# Designing a minibinder for ribosomal protein uL29

The target is large ribosomal subunit protein uL29 from a Legionellales bacterium.

Target sequence: MKTSELREKTDEELQSLLTEELRSQFNLRMRKGTGQLDKPSEIKKTRRNIARINTILNENKASIDKEKI

Starting binder: SMTEVEVIIELLQELIEILEGILGKPVDAKAISEGLDDIKRVVDKAAERYPRIRAIKDKVDKIIELAKQVIEKGENKEELKKELSDFKEELENN

Co-folded model of the target and the binder:
Amino acid sequence: MKTSELREKTDEELQSLLTEELRSQFNLRMRKGTGQLDKPSEIKKTRRNIARINTILNENKASIDKEKI
Amino acid sequence: SMTEVEVIIELLQELIEILEGILGKPVDAKAISEGLDDIKRVVDKAAERYPRIRAIKDKVDKIIELAKQVIEKGENKEELKKELSDFKEELENN
Repeated sequence: MKTSELREKTDEELQSLLTEELRSQFNLRMRKGTGQLDKPSEIKKTRRNIARINTILNENKASIDKEKI
Repeated sequence: SMTEVEVIIELLQELIEILEGILGKPVDAKAISEGLDDIKRVVDKAAERYPRIRAIKDKVDKIIELAKQVIEKGENKEELKKELSDFKEELENN
């Protein structure tokens, strides 16, 4: 998932994507915990995606605060 | 399409099924605990926004605490089974 694609989304869409990525991360960690995880690199992918989404949400929030009147 | 509340409810139903399946089995306690912490963060944040999630937050917290006791010490399995069954029914009835 490219950062440029994420920047095109509304905050509501980004929150929905964040929740889906957190759901994926949870399932991957539970699979790891039960010895059922085939691709450990997928946990790193979800972590990076979560970080990207949070970064954009924080940037949007900071931008709104600076333009606030 | 699914709302954020509907996604969280499905996530909690998945949590219940997974916890029911690992009772009495050897697991990687660290990995499971990290997954439980993921759920707590999702529910805590959502509870600030959604009364439906806020209403179930205490049950989620109790289940997470019991699950950690089960995976770390092997204790309270009967209480966890009861809480999972009760919560499962609650989520189905909405």

None of these binders has been made or tested; all structures and binding effects are predictions.

## Round 1: p.Ile39Leu

Problem: The binder's Ile39, in helix 2, rests against target Phe26. How does its isomer leucine compare?

Solution: The change is predicted to be harmless but brings no gain, so the starting design remains the incumbent. The variant's placement is too uncertain to interpret.

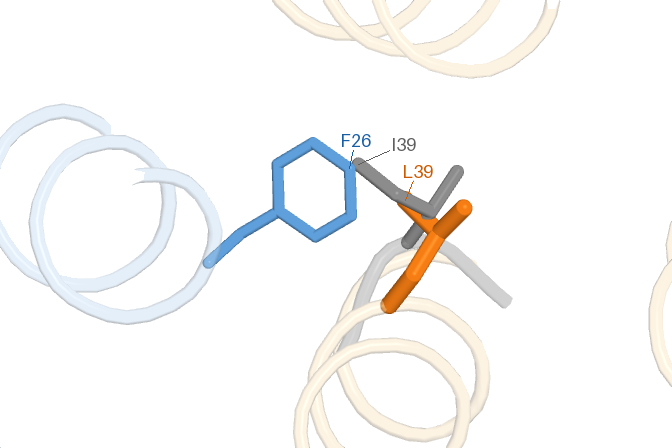
p.Ile39Leu beside target Phe26, with the old side chain gray, the new one orange and target residues blue. Each close-up shows one of several predicted models, with close polar atoms joined by dashes; a bond that most other predictions lack is treated as absent in the text.

## Round 2: p.Arg41Tyr

Problem: Binder Arg41, in helix 2, lies near the likewise positive target Arg29. What does neutral tyrosine do?

Solution: Tyrosine is predicted to be harmless, and the incumbent stays. Removing the like charge shows no benefit, and no reliable binding geometry emerges.

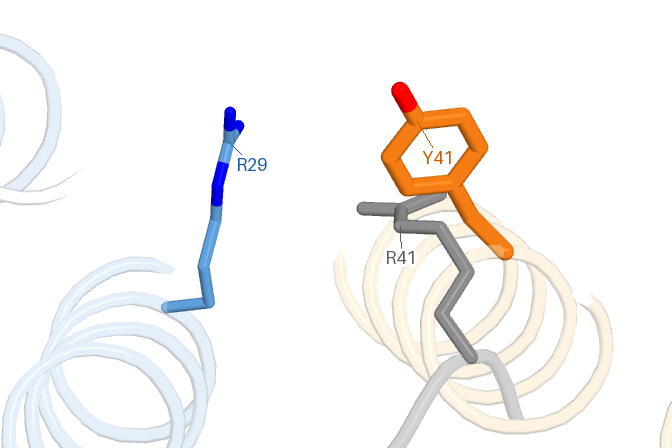
p.Arg41Tyr beside target Arg29.

## Round 3: p.Ile32Tyr

Problem: Binder Ile32, in helix 2, touches target Met30 and Gly33. How does an aromatic ring fare here?

Solution: The ring is predicted to be harmful and is dropped. The modelled arrangement is uncertain, but tyrosine may fit poorly where branched isoleucine sat.

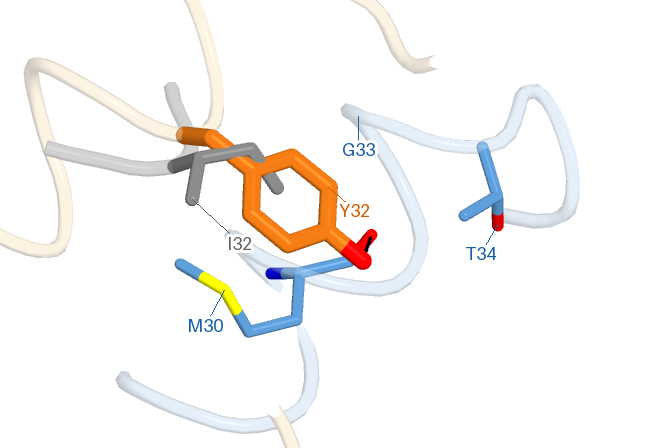
p.Ile32Tyr with target Met30, Gly33 and Thr34.

## Round 4: p.Ile18His

Problem: Binder Ile18, in helix 1, lies against target Phe26 and Met30. What happens with histidine?

Solution: Histidine is predicted to be very helpful, giving a new incumbent. It keeps both contacts and adds a hydrogen bond to target Asn27. Its flat, polar ring probably suits a spot where hydrophobic side chains border an amide.

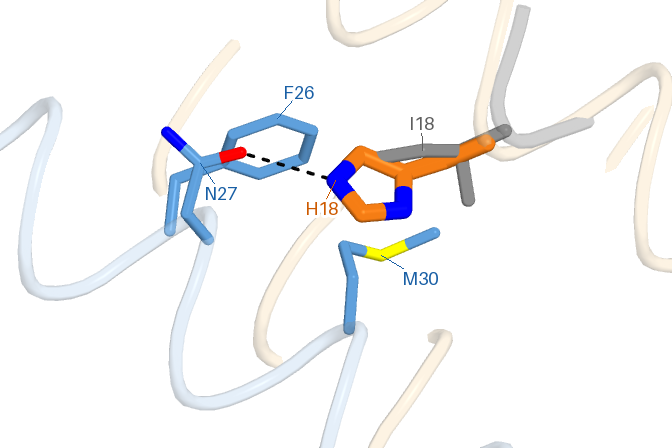
p.Ile18His with target Phe26, Asn27 and Met30.

## Round 5: p.Leu11Met

Problem: Binder Leu11, in helix 1, contacts target Arg23 and Phe26. How does unbranched methionine compare?

Solution: Predicted to be helpful, Met11 joins His18 in the incumbent. Its partners are the same, while binder Glu4 loses a hydrogen bond to target Thr19 and binder Glu34 leaves target Arg29. These contacts do not explain the gain; perhaps the flexible chain fits more closely.

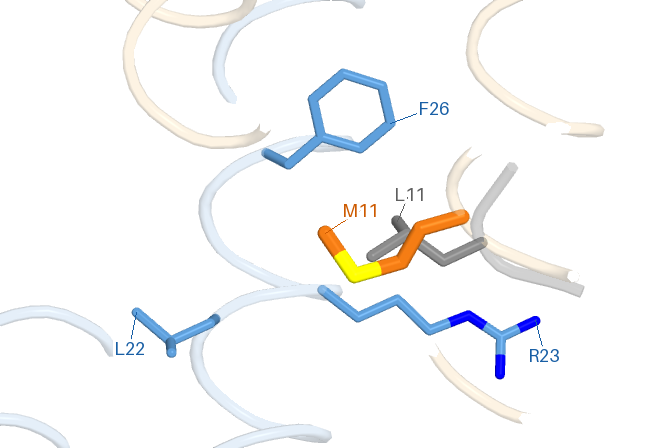
p.Leu11Met with target Leu22, Arg23 and Phe26.

## Round 6: p.Arg41Leu

Problem: Binder Arg41 still sits near the positive charge of target Arg29. What does leucine do in its place?

Solution: The swap is predicted to be harmless, leaving the incumbent standing. Leu41 has no lasting target contact. Binder Glu34 gains a salt bridge to target Arg29 and binder Glu4 regains its Thr19 hydrogen bond, without net benefit. As in round 2, the like charge seems to cost little.

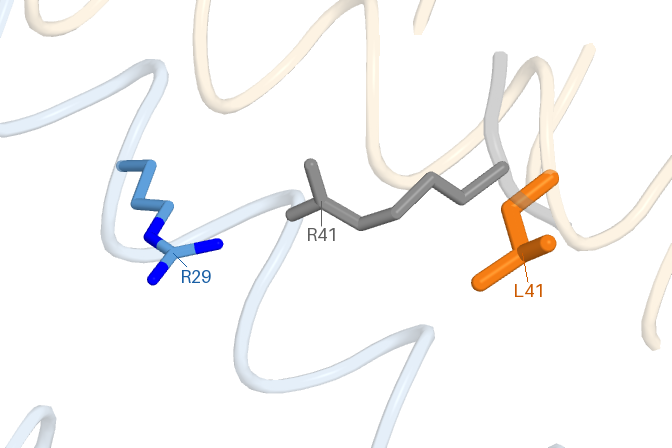
p.Arg41Leu beside target Arg29.

## Round 7: p.Glu4Arg and p.Glu14Leu

Problem: In binder helix 1, Glu4 touches target Thr19, while Glu14 forms a salt bridge with target Arg23 and a hydrogen bond with Asn27. What if they become arginine and leucine?

Solution: Together they are predicted to be harmless, though neither is kept. Arg4 pairs with target Glu12 and touches Gln15 and Ser16; Leu14 merely rests on Asn27. Binder His18 loses target Phe26, and binder Asp38 its hydrogen bond to target Gln25. Gains and losses may cancel.

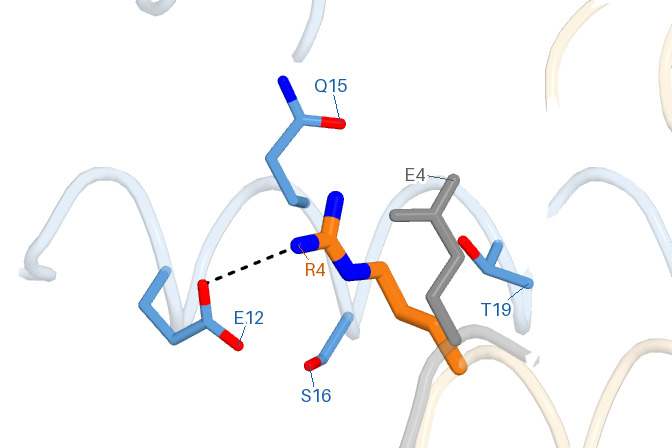
p.Glu4Arg with target Glu12, Gln15, Ser16 and Thr19.

## Round 8: p.Ala31Lys

Problem: Binder Ala31, in helix 2, touches target Lys32. What follows from placing another lysine there?

Solution: The prediction is a harmless change, and the incumbent holds. Lys31 touches target Lys32 and Gly33, bringing like charges together. Hydrogen bonds elsewhere come and go. Flexible lysine can probably turn its charge toward water.

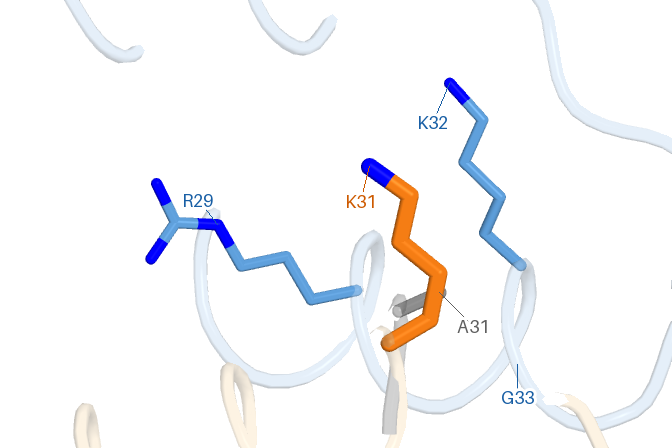
p.Ala31Lys with target Arg29, Lys32 and Gly33.

## Round 9: p.Ile32Leu

Problem: Binder Ile32 sits against target Met30 and Gly33. How does leucine, equal in size, perform?

Solution: Leucine is predicted to be harmful, so Ile32 stays. The partners are unchanged and offer no explanation. With tyrosine also unfavorable, isoleucine's particular shape may matter.

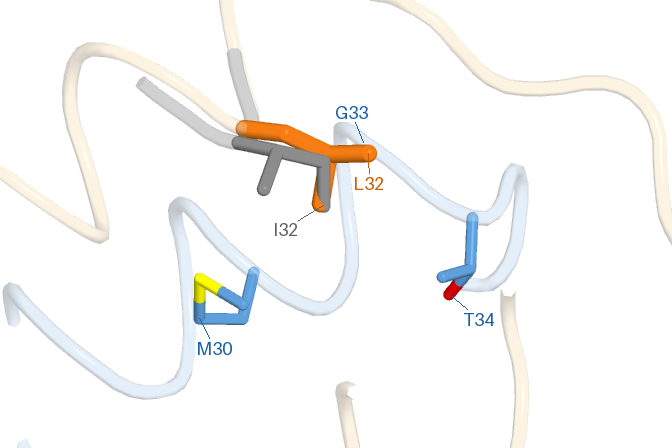
p.Ile32Leu with target Met30, Gly33 and Thr34.

## Round 10: p.Ala31Gly and p.Leu36Tyr

Problem: In binder helix 2, Ala31 contacts target Lys32 and Leu36 grazes target Met30. What do glycine and tyrosine do, respectively?

Solution: The pair is predicted to be very harmful and is discarded. Gly31 only brushes target Arg29, while Tyr36 meets Met30. Despite a new salt bridge from binder Glu34 to Arg29, binder Met11 loses Phe26, and the hydrogen bonds from binder His18 and Asp38 disappear. Glycine may loosen the helix, or tyrosine may displace its neighbors.

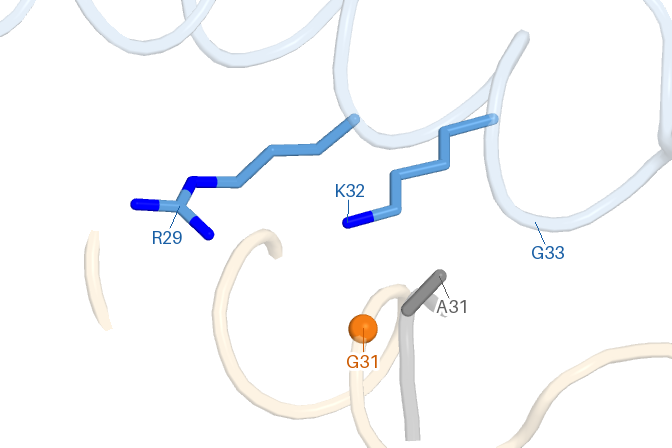
p.Ala31Gly with target Arg29, Lys32 and Gly33.

## Round 11: p.Glu4Leu and p.Glu14Trp

Problem: Binder Glu4 touches target Thr19, and binder Glu14 bonds with target Arg23 and Asn27. What if they become leucine and tryptophan?

Solution: This combination is predicted to be severely harmful, and the incumbent stays. The binder cannot be placed reliably. Round 7 tolerated losing both acids, so tryptophan's bulk is a suspect, though Leu4 cannot be excluded.

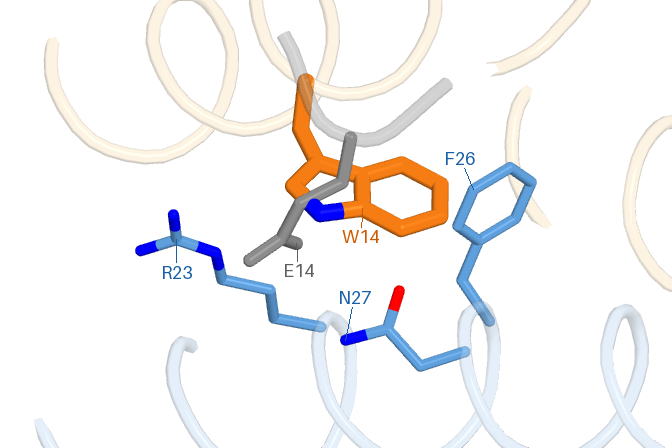
p.Glu14Trp with target Arg23, Phe26 and Asn27.

## Round 12: p.Met11Arg

Problem: Binder Met11 lies against target Arg23 and Phe26. How does arginine, also long and flexible, compare?

Solution: Arginine is rejected, as it is predicted to be very harmful. No dependable complex emerges. It probably puts a positive charge beside Arg23, at a site that prefers a hydrophobic chain.

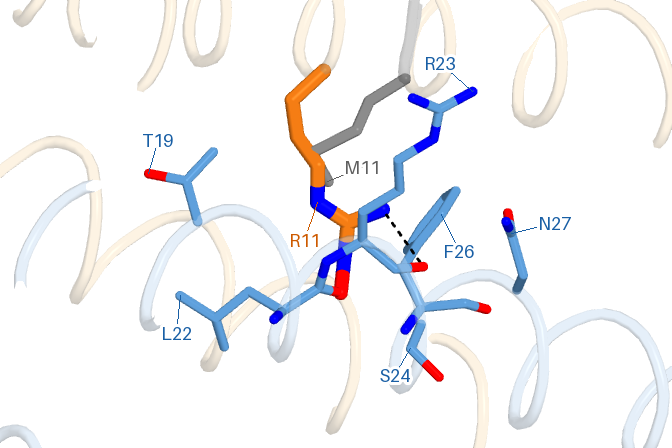
p.Met11Arg with target residues including Leu22, Arg23 and Phe26.

## Round 13: p.Met11Leu and p.Asp38Glu

Problem: Binder Met11 contacts target Arg23 and Phe26. Binder Asp38, in helix 2, touches target Phe26, hydrogen-bonds to Gln25 and forms a salt bridge with Arg29. What happens with leucine restored and the acid lengthened?

Solution: The two are predicted to be harmful together, and neither is kept. Leu11 retains methionine's partners. Glu38 keeps the salt bridge and touches Leu22 and Gln25, but loses the hydrogen bond and Phe26. Undoing round 5 could explain the decline, leaving glutamate's effect unclear.

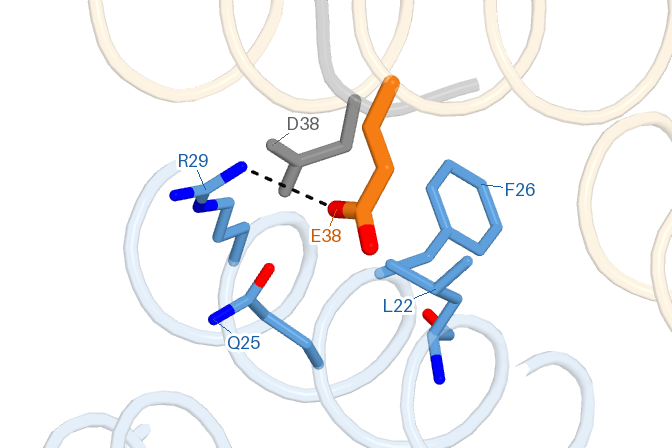
p.Asp38Glu with target Leu22, Gln25, Phe26 and Arg29.

## Round 14: p.Ile22Glu and p.Asp38Tyr

Problem: Binder Ile22, in helix 1, skims target Thr34, while binder Asp38 engages target Gln25, Phe26 and Arg29. What do glutamate and tyrosine bring, respectively?

Solution: The predicted effect is harmful, so the incumbent remains. Glu22 hydrogen-bonds to target Gln36, and binder Val27 replaces Asp28 in resting against the target near Gly33. Tyr38 touches Leu22 and Phe26 and bonds to Gln25, but cannot form the Arg29 salt bridge. That loss, or the charge at binder position 22, may be responsible.

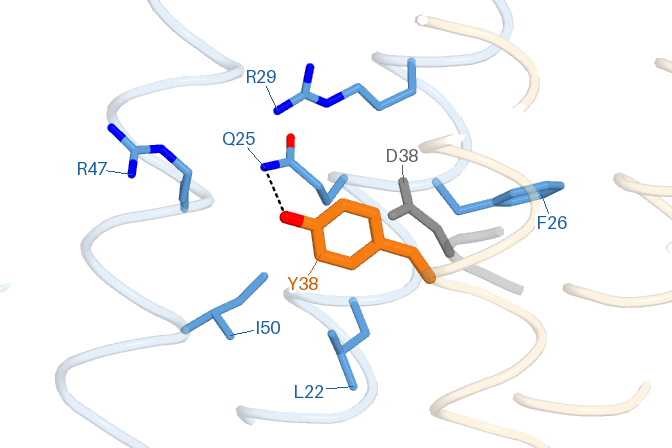
p.Asp38Tyr with target residues including Leu22, Gln25, Phe26 and Arg29.

## Round 15: p.Val7Ile and p.Glu14Asp

Problem: Binder Val7, in helix 1, touches target Thr19 and Glu20; binder Glu14 bonds with target Arg23 and Asn27. What if the first grows to isoleucine and the second shrinks to aspartate?

Solution: The pair is predicted to be helpful and enters the incumbent. Ile7 additionally reaches target Ser16 and Arg23. Asp14 keeps both bonds and also nestles against Asn27. Binder Glu4 and Ile8 gain interactions with target Thr19, though binder Asp38 loses its Gln25 hydrogen bond. Helix 1 probably sits more snugly, but neither change can be credited alone.

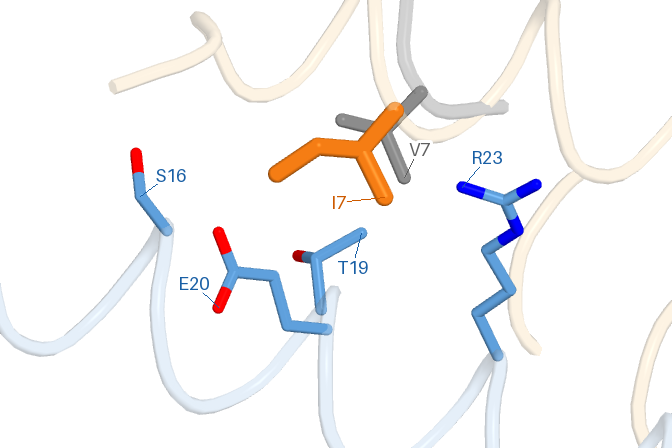
p.Val7Ile with target Ser16, Thr19, Glu20 and Arg23.

## Round 16: p.His18Ser

Problem: Binder His18 contacts target Phe26 and Met30 and hydrogen-bonds to Asn27. How does small, polar serine compare?

Solution: Serine is predicted to be harmful, and His18 stays. Only the Met30 contact survives; binder Ile8 also leaves Thr19, and binder Asp38 leaves Phe26. Serine is probably too short to span the site.

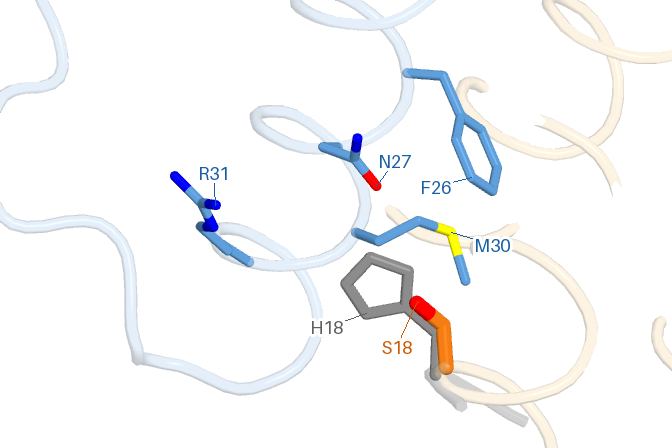
p.His18Ser with target Phe26, Asn27, Met30 and Arg31.

## Round 17: p.Glu48Lys

Problem: Binder Glu48, in helix 2, has no persistent target contact. What does reversing its charge do?

Solution: The reversal is predicted to be harmless and is not adopted. Lys48 also stays clear of the target, which probably explains the indifference, although binder Glu4 loses target Gln15.

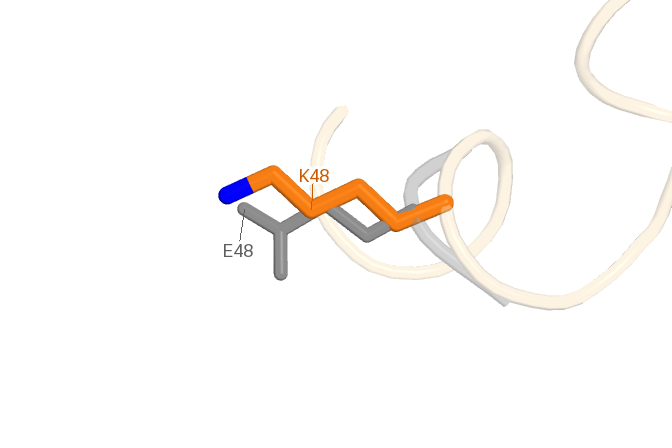
p.Glu48Lys, with no target residue close enough to draw.

## Round 18: p.Ala31Pro and p.Lys88Arg

Problem: Binder Ala31 touches target Lys32, while binder Lys88, in helix 4, has no regular target partner. What do proline and arginine do, respectively?

Solution: Jointly they are predicted to be harmless, and the incumbent is retained. Pro31 touches target Lys32 and Gly33, while Arg88 remains uninvolved. Proline is often tolerated near the start of a helix, which may apply here.

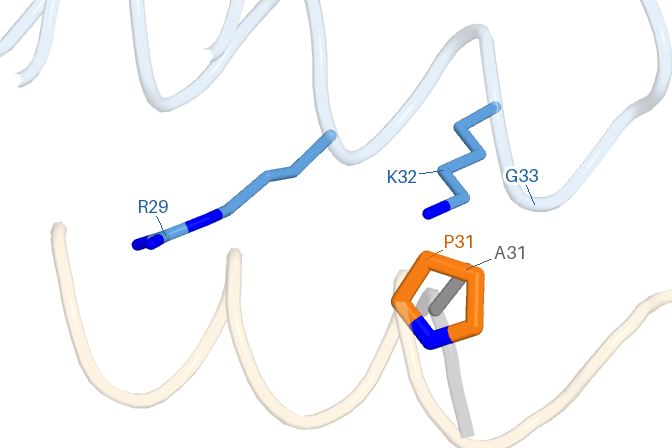
p.Ala31Pro with target Arg29, Lys32 and Gly33.

## The resulting design

The best design comes from round 15 and carries p.Val7Ile, p.Leu11Met, p.Glu14Asp and p.Ile18His. It is predicted to be far better than the start, with a confidently modelled interface.

Final binder: SMTEVEIIIEMLQDLIEHLEGILGKPVDAKAISEGLDDIKRVVDKAAERYPRIRAIKDKVDKIIELAKQVIEKGENKEELKKELSDFKEELENN

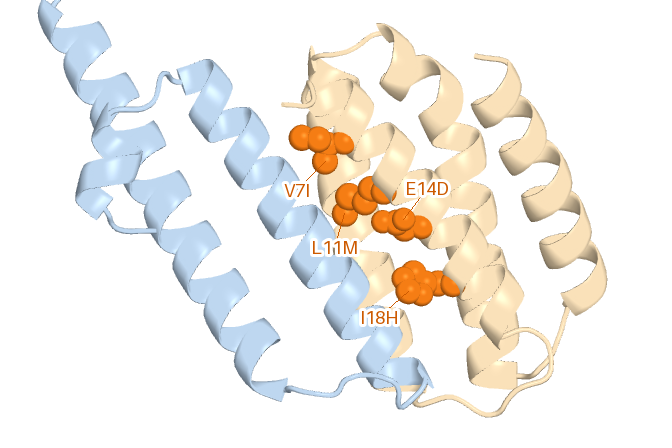
The final complex, with the target pale blue, the binder pale orange and side chains differing from the start as orange spheres.

## What this target wants

The predictions favor hydrophobic cover for target Phe26 and Met30, bordered by polar partners. Binder Met11, Leu15, His18 and Ile39 gather around Phe26, Ile32 meets Met30, and Val42 meets target Leu22. Binder position 18 does best with histidine, which combines packing with a hydrogen bond to target Asn27. Position 11 prefers flexible, uncharged methionine, and position 32 prefers isoleucine.

Around this patch, binder Glu10 and Asp14 pair with target Arg23, binder Asp38 pairs with target Arg29, and the backbone of binder Asp28 bonds to target Gly33. Binder Ile7, favored together with Asp14, covers the target from Ser16 to Arg23.

In the binder, the predictions argue against arginine at 11, serine at 18, and leucine or tyrosine at 32. They also disfavor Leu4 with Trp14, Gly31 with Tyr36, and Glu22 with Tyr38, though only as pairs. Removing the charge at 41 or reversing it at 48 offers no predicted gain.